The binder covers a largely helical surface of UBX domain-containing protein 7, where leucines and phenylalanines lie among charged and polar side chains. It is a 69-residue minibinder that meets this surface with its second and third helices.

Target sequence: GSSGSSGIDKKLTTLADLFRPPIDLMHKGSFETAKECGQMQNKWLMINIQNVQDFACQCLNRDVWSNEAVKNIIREHFIFWQVYHDSEEGQRYIQFYKLGDFPYVSILDPRTGQKLVEWHQLDVSSFLDQVTGFLGEHGQLDGLSSSSGPSSG

Starting binder: NKVKRMQKEILKLIKELRKKARKLKNKDIQEMSLDALDAFEGAVNEGQDVEKILEVTMDKKDFIEMELQ

Here is the predicted structure of the unmutated complex.
Amino acid sequence: GSSGSSGIDKKLTTLADLFRPPIDLMHKGSFETAKECGQMQNKWLMINIQNVQDFACQCLNRDVWSNEAVKNIIREHFIFWQVYHDSEEGQRYIQFYKLGDFPYVSILDPRTGQKLVEWHQLDVSSFLDQVTGFLGEHGQLDGLSSSSGPSSG
Amino acid sequence: NKVKRMQKEILKLIKELRKKARKLKNKDIQEMSLDALDAFEGAVNEGQDVEKILEVTMDKKDFIEMELQ
Repeated sequence: GSSGSSGIDKKLTTLADLFRPPIDLMHKGSFETAKECGQMQNKWLMINIQNVQDFACQCLNRDVWSNEAVKNIIREHFIFWQVYHDSEEGQRYIQFYKLGDFPYVSILDPRTGQKLVEWHQLDVSSFLDQVTGFLGEHGQLDGLSSSSGPSSG
Repeated sequence: NKVKRMQKEILKLIKELRKKARKLKNKDIQEMSLDALDAFEGAVNEGQDVEKILEVTMDKKDFIEMELQ
């Protein structure tokens, strides 16, 4: 009821969040402006190429992108750029990076466009583990080349 | 067998949900719902995990029925 602060609206918003991208995380612009923002904010780029007809992509929306811990780590450390696979920008990305499989999540260096990781299977636990591992290995963008060390090329 | 019976039941549920989704007044929500139901049906036809598909489909069912209210 009303004690749920517009309970119907809250429940409807929660259910809708399960099936759409997290608009408040998304960079609102082109791939090029996302790179510029990453450089200005010293944040890596996280790329999600969405195929709405792929069940695993739907599961990422429902299980991963809707999770508050996932949202918080993305908000803190990344510029999140998401486009549909059949959009013009999506197709350009797919052709340039030669994407072959969905789901597709990658982390890029915003200064060079270099792809540093590529993931195709994620749940909340593995997302948090992999991203935390990435950040431990690569550090923050402003010190990235000197902080990572040459231990793995 | 039991997996094939579950697959048929999920497909029946998806069919019913498509009919409900087409009654949704908001065209953006209608299109998103129908796209999601197409993805769920594809997952069933590909033989993906029926328990996961059912779970996701039931969440979509709750959303569609709430929106129809």

All structures and outcomes here come from computation, not from measured binding. Each candidate makes replacements in the best design so far and is compared with it.

Does M32F/K52R/E67V bind the target more tightly than the starting design?

Prediction: No, far less tightly. In the starting binder, M32 rests against target R20, and K52 touches target F55 and forms a salt bridge with D63, despite the like charge of R62 nearby. Binder E67 only grazes target L12. The candidate has no reliable pose, so no single replacement can be blamed.

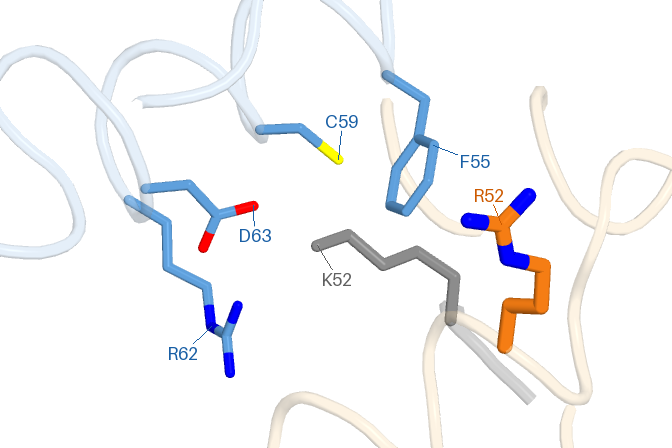
Binder K52R is overlaid on the earlier pose near target F55, C59, R62 and D63, with the old side chain gray, the new one orange and target residues blue. Throughout, dashed lines are the polar contacts of just the one model drawn; some don't hold up in repeat predictions, and the text doesn't count them.

Does E55K improve, impair or maintain binding?

Prediction: It likely impairs binding severely. Binder E55, on the third helix, forms a salt bridge with target R62. Lysine reverses the charge, probably turning attraction into repulsion, and the model cannot place the binder with confidence.

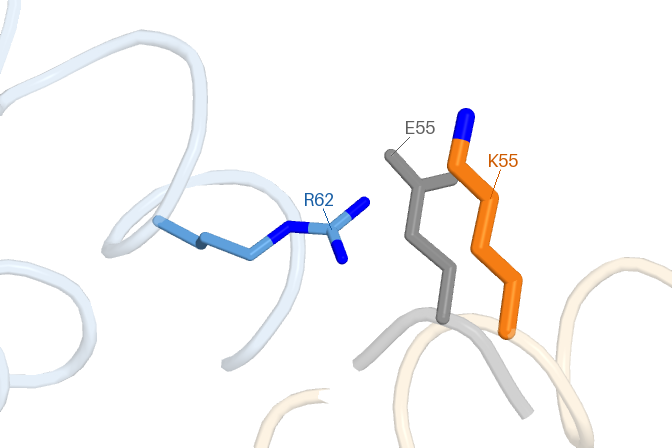
Binder E55K is shown with target R62.

Does A36L/V56A/E67P damage the interface?

Prediction: Yes, binding likely suffers badly. Binder V56 sits against target F55 and R62, and alanine would fill less of that space. Leucine adds bulk at binder position 36, close to target Q58, while proline can disrupt the third helix. With no dependable pose, these remain possibilities.

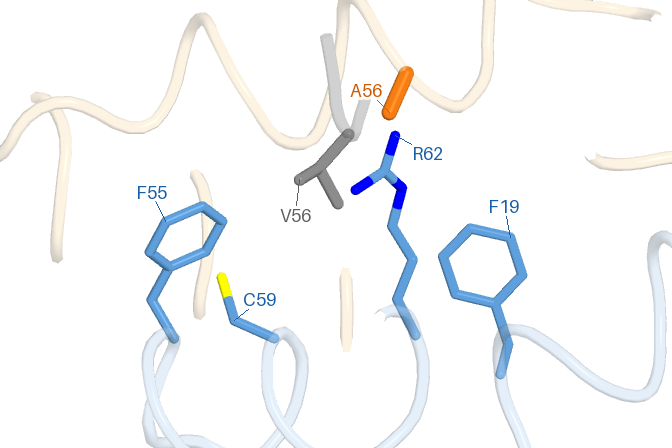
Binder V56A is overlaid on the earlier pose near target F19, F55, C59 and R62.

Does M66L hold onto the target as well as before?

Prediction: Yes, and even better. Near the end of the binder's third helix, leucine keeps methionine's contacts with target K11 and L12, and binder D62 gains one with target L15. The less flexible leucine may settle more readily on this nonpolar patch. M66L is carried forward.

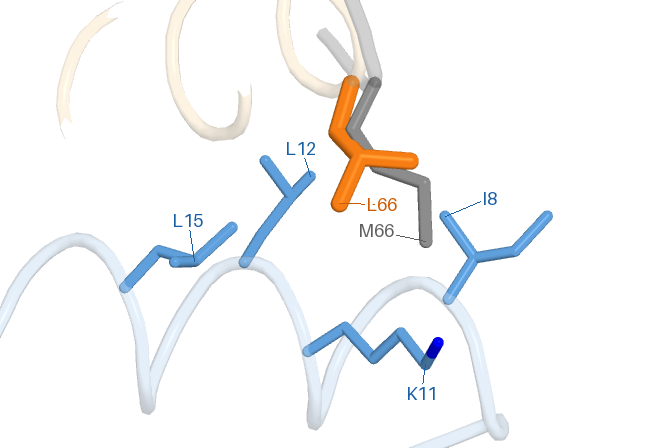
Binder M66L is shown with target I8, K11, L12 and L15.

Is there any binding benefit from K52L/I53A/E67R?

Prediction: None; it is a large liability. Leucine cannot keep binder K52's salt bridge with target D63, and alanine offers target F55 less surface than binder I53 does. Either could matter, as could the charge reversal at binder position 67, but no credible pose emerges to separate them.

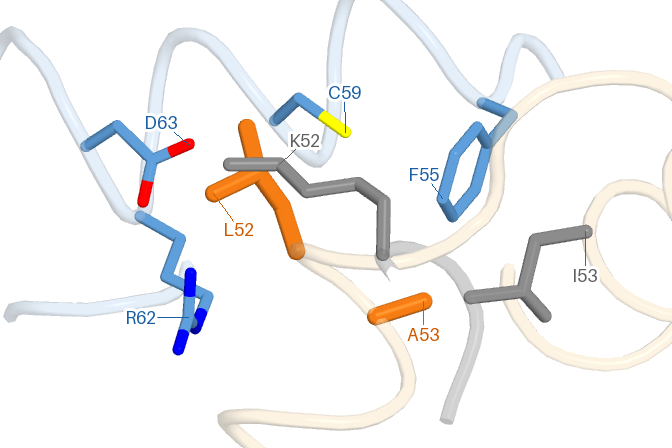
Binder K52L and I53A are overlaid on the earlier pose near target F55, C59, R62 and D63.

Does F40L/E55P/E67L bind more tightly than the best design so far?

Prediction: No, much less tightly. Binder F40 lays its ring against target F55 and Q58. The candidate removes this ring and puts a helix-breaking proline in place of the glutamate that pairs with target R62. Its pose is uncertain, leaving each replacement's share unknown.

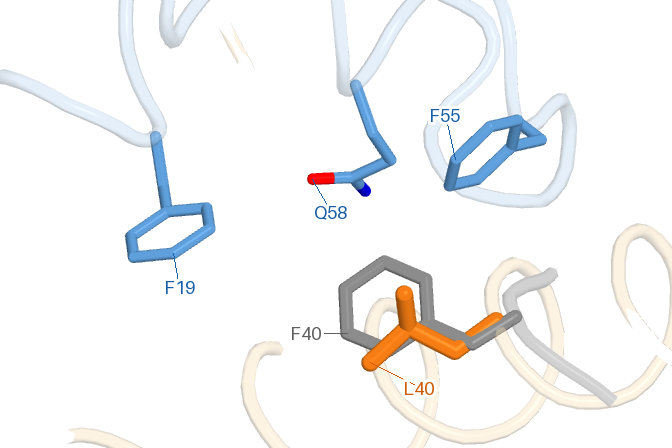
Binder F40L is overlaid on the earlier pose near target F19, F55 and Q58.

Is D35N expected to improve, impair or maintain binding?

Prediction: It likely impairs binding greatly. Binder D35, on the second helix, touches target V52 and Q53 in a loop. Asparagine keeps the size and drops the charge, yet no reliable pose remains. The old contacts do not explain so large an effect.

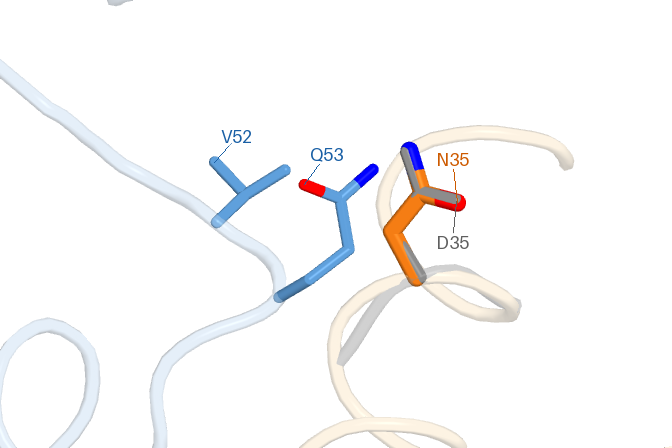
Binder D35N is overlaid on the earlier pose near target V52 and Q53.

Does E67A harm the interface?

Prediction: Yes, binding likely suffers heavily. The model finds no convincing pose, although binder E67 only brushes target L12, so the contacts offer no explanation. The earlier candidates that replace E67 may therefore owe part of their losses to this position.

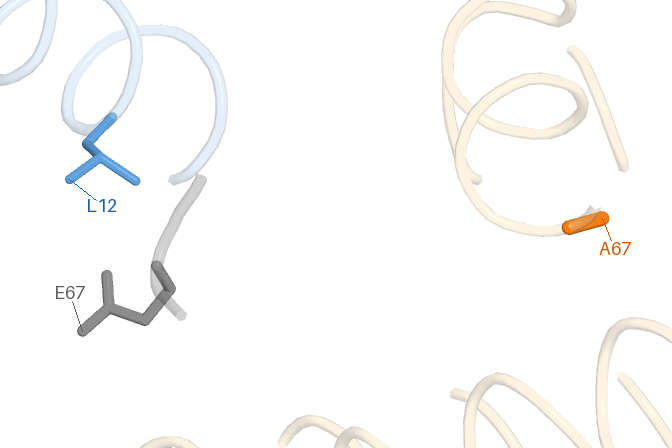
Binder E67A is overlaid on the earlier pose near target L12.

Does L66D keep as good a hold on the target?

Prediction: No, it holds on less well. Binder L66 lies against target K11 and L12, whereas aspartate makes no lasting contact. Binder D59, D62 and F63 also lose contacts with target L18, L15 and L12, respectively. A short, charged side chain seems a poor match for this patch, even with a lysine nearby.

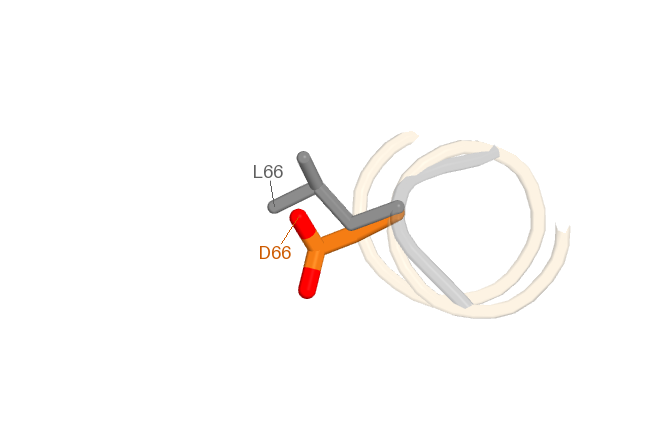
Binder L66D is shown with the old binder overlaid on the new pose and no target residue close enough to draw.

Does Q48I/V56I/E67D bring any binding benefit?

Prediction: None; it is a serious liability. Binder Q48, in a loop, only skims target F55, while isoleucine at position 56 adds bulk where valine meets target F19, F55 and R62. Without a trustworthy pose, and with E67 replaced too, crowding is only a guess.

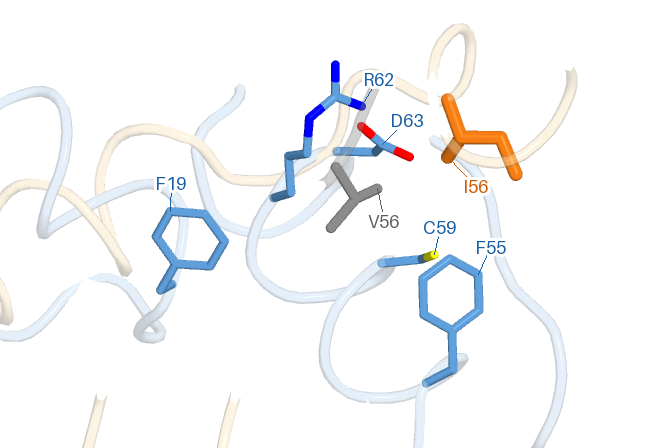
Binder V56I is overlaid on the earlier pose near target F19, F55, C59, R62 and D63.

Does D38I/D62A/F63L bind more tightly than the best design so far?

Prediction: Yes, more tightly. Binder I38 reaches target Q53, where aspartate had no stable contact. Binder A62 keeps the contact with target L15, and L63 keeps target L15 and A16 while giving up L12. Elsewhere, binder D28 gains a salt bridge with target R20 and L66 reaches target I8, though K52 loses target C59. Swapping two acids for nonpolar side chains may suit these surfaces, but no replacement is isolated. All three are carried forward.

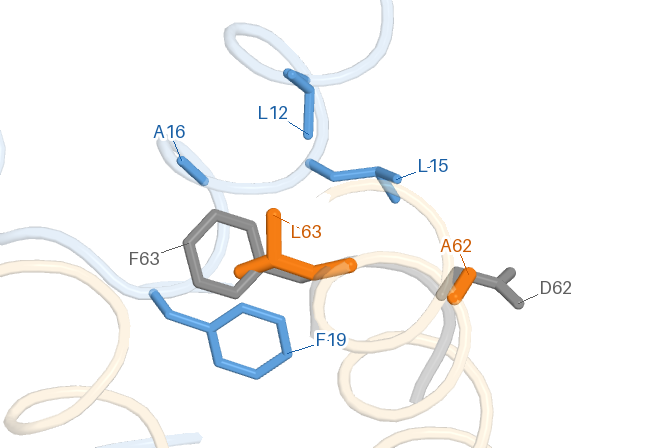
Binder F63L and D62A are shown with target L12, L15, A16 and F19.

Does V56L/K60L/E67R improve, impair or maintain binding?

Prediction: It likely maintains binding. Binder L56 keeps target F55 and R62 and trades F19 for Q58 and C59. Binder L60 touches target F19 as lysine did, and R67 settles against target L12, but the binder's D28 salt bridge with target R20 disappears. Gains and losses may cancel, and E67 is evidently replaceable in this setting. The candidate is not kept.

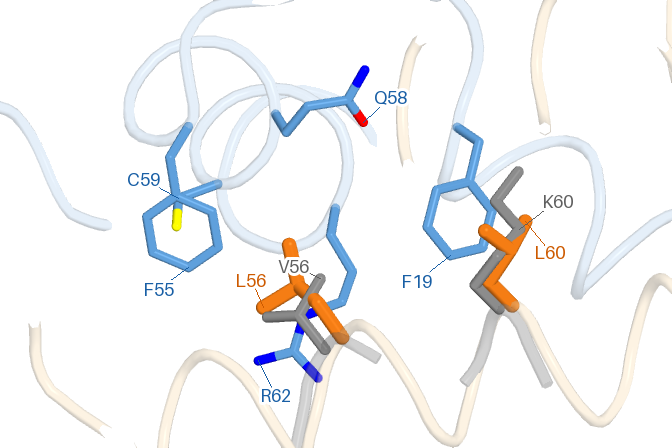
Binder V56L and K60L are shown with target F19, F55, Q58, C59 and R62.

Does K60M damage the interface?

Prediction: Yes, binding likely suffers. Methionine touches target F19 just as lysine did, but the surroundings rearrange. Binder L24 and I29 gain contacts around target L15, while D28 loses its salt bridge with target R20, D59 loses target F19 and A62 loses target L15. The cost may lie in that rearrangement.

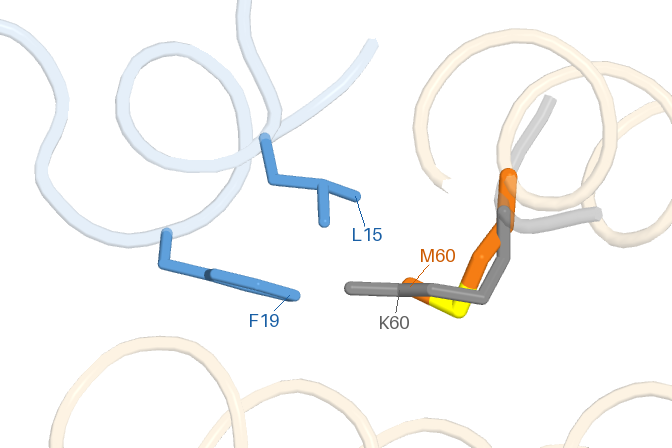
Binder K60M is shown with target L15 and F19.

Does D35N/A36G/K60M hold onto the target as well as before?

Prediction: Yes, and even better. Binder N35 keeps aspartate's contacts with target V52 and Q53, including a hydrogen bond to Q53. Binder G36, like alanine, only grazes target V52 and Q58. Binder M60 stays on target F19, which F40 now touches too. D35N, in an earlier design, and K60M each fare worse alone, so context matters. Glycine may let the second helix sit differently, but A36G is never tested alone. All three are carried forward.

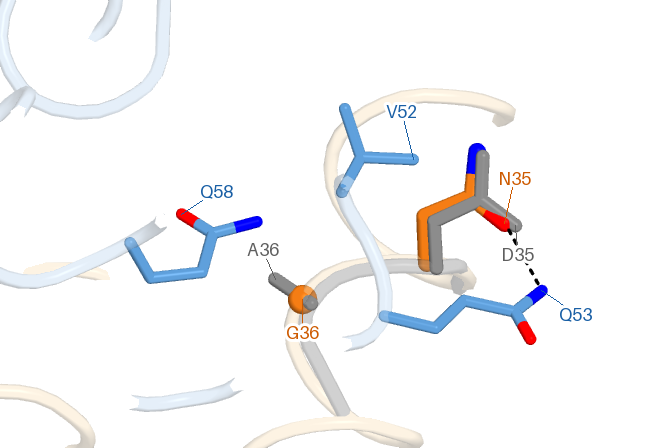
Binder D35N and A36G are shown with target V52, Q53 and Q58.

Is there any binding benefit from E16K/I38D/A62E?

Prediction: None; it is a major liability. Binder position 16, on the first helix, has no stable target contact either way. The new acids at binder positions 38 and 62 lose the contacts with target Q53 and L15, and binder M32 slips off target R20. This fits a preference for nonpolar side chains at those two sites, without isolating either.

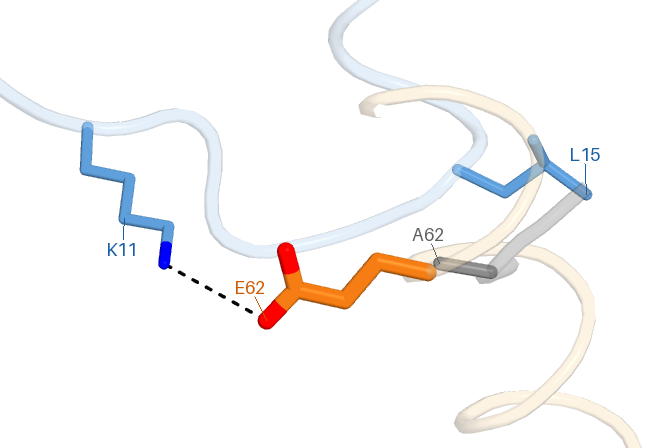
Binder A62E is shown with target K11 and L15.

Does L66M bind more tightly than the best design so far?

Prediction: No, about as tightly. Binder M66 keeps target K11 and L12 and exchanges I8 for L15. Leucine's earlier advantage apparently depends on the surrounding design, and here either nonpolar side chain serves. Leucine stays.

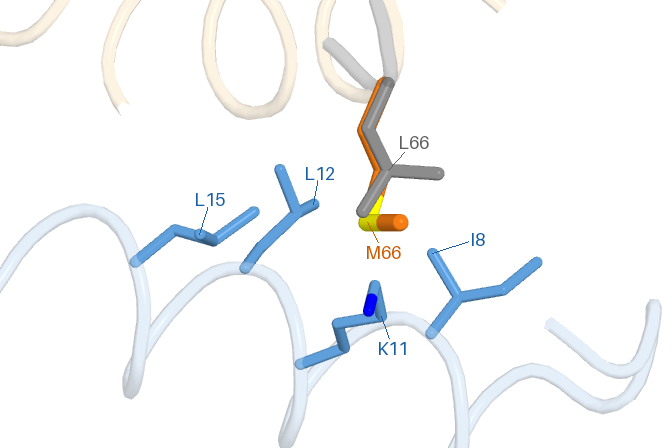
Binder L66M is shown with target I8, K11, L12 and L15.

Would F40H/Q48R/A62G improve, impair or maintain binding?

Prediction: It likely maintains binding. Binder H40 stays on target F55 and hydrogen-bonds to Q58, but loses F19. Binder R48 only brushes the target, and G62 loses target L15. The pose shifts, bringing binder I29 onto target L15 and A16 and moving M32 from target A16 and R20 to Y84. New contacts may offset the lost ones. The candidate is not kept.

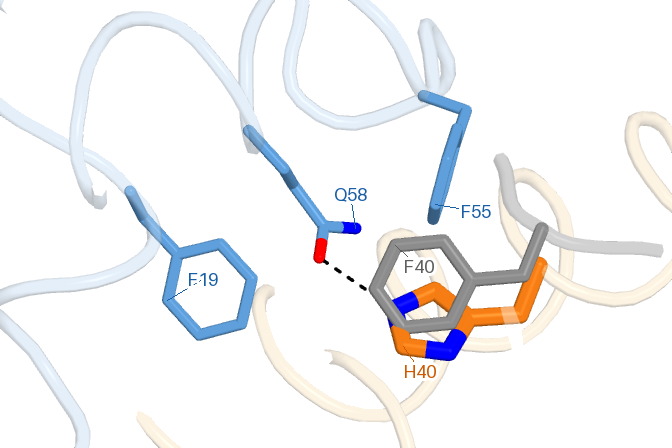
Binder F40H is shown with target F19, F55 and Q58.

Does F40Y/E55D/D59E damage the interface?

Prediction: Yes, binding likely suffers greatly. Binder Y40 keeps target F55 but loses F19 and Q58. Both new acids still form salt bridges with target R62, yet binder D55 no longer lies snugly against it, and E59 loses aspartate's contacts with target L18 and F19. Charge alone seems insufficient, though the tyrosine could also be responsible. The candidate is not kept.

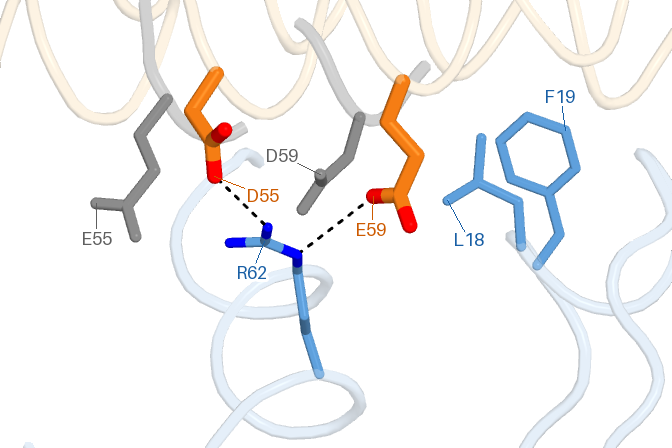
Binder D59E and E55D are shown with target L18, F19 and R62.

The best design overall carries D35N/A36G/D38I/K60M/D62A/F63L/M66L. It has a confidently modelled interface and is predicted to bind far better than the starting design.

Final binder: NKVKRMQKEILKLIKELRKKARKLKNKDIQEMSLNGLIAFEGAVNEGQDVEKILEVTMDMKALIELELQ

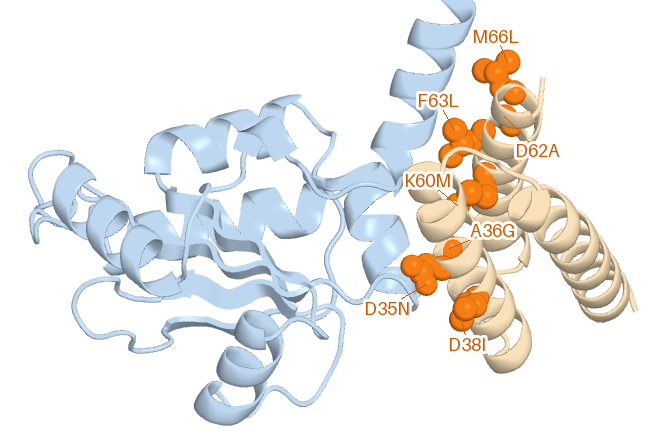
The final complex shows the target in pale blue, the binder in pale orange and side chains that differ from the start as orange spheres.

The predictions favor nonpolar coverage of the target's first helix, with leucine or methionine at binder position 66 against target K11 and L12, and binder A62 and L63 against target L15. Target F19 and F55 are covered by a cluster of binder F40, A43, I53, V56 and M60, although histidine at 40 and leucine at 56 and 60 are tolerated in combinations. At the target's V52 and Q53 loop, the favored set is a hydrogen-bonding binder N35, a small G36 and a nonpolar I38, supported only as parts of groups.

Around this core, the modelled interface pairs opposite charges: binder E55 and D59 with target R62, binder K52 with target D63, and binder D28 with target R20. The predictions argue against lysine at binder position 55 and aspartate at 66, and less directly against acids at 38 and 62 or changing the lengths of the acids facing target R62. They also favor caution with binder E67, and rechecking any replacement when its neighbors change.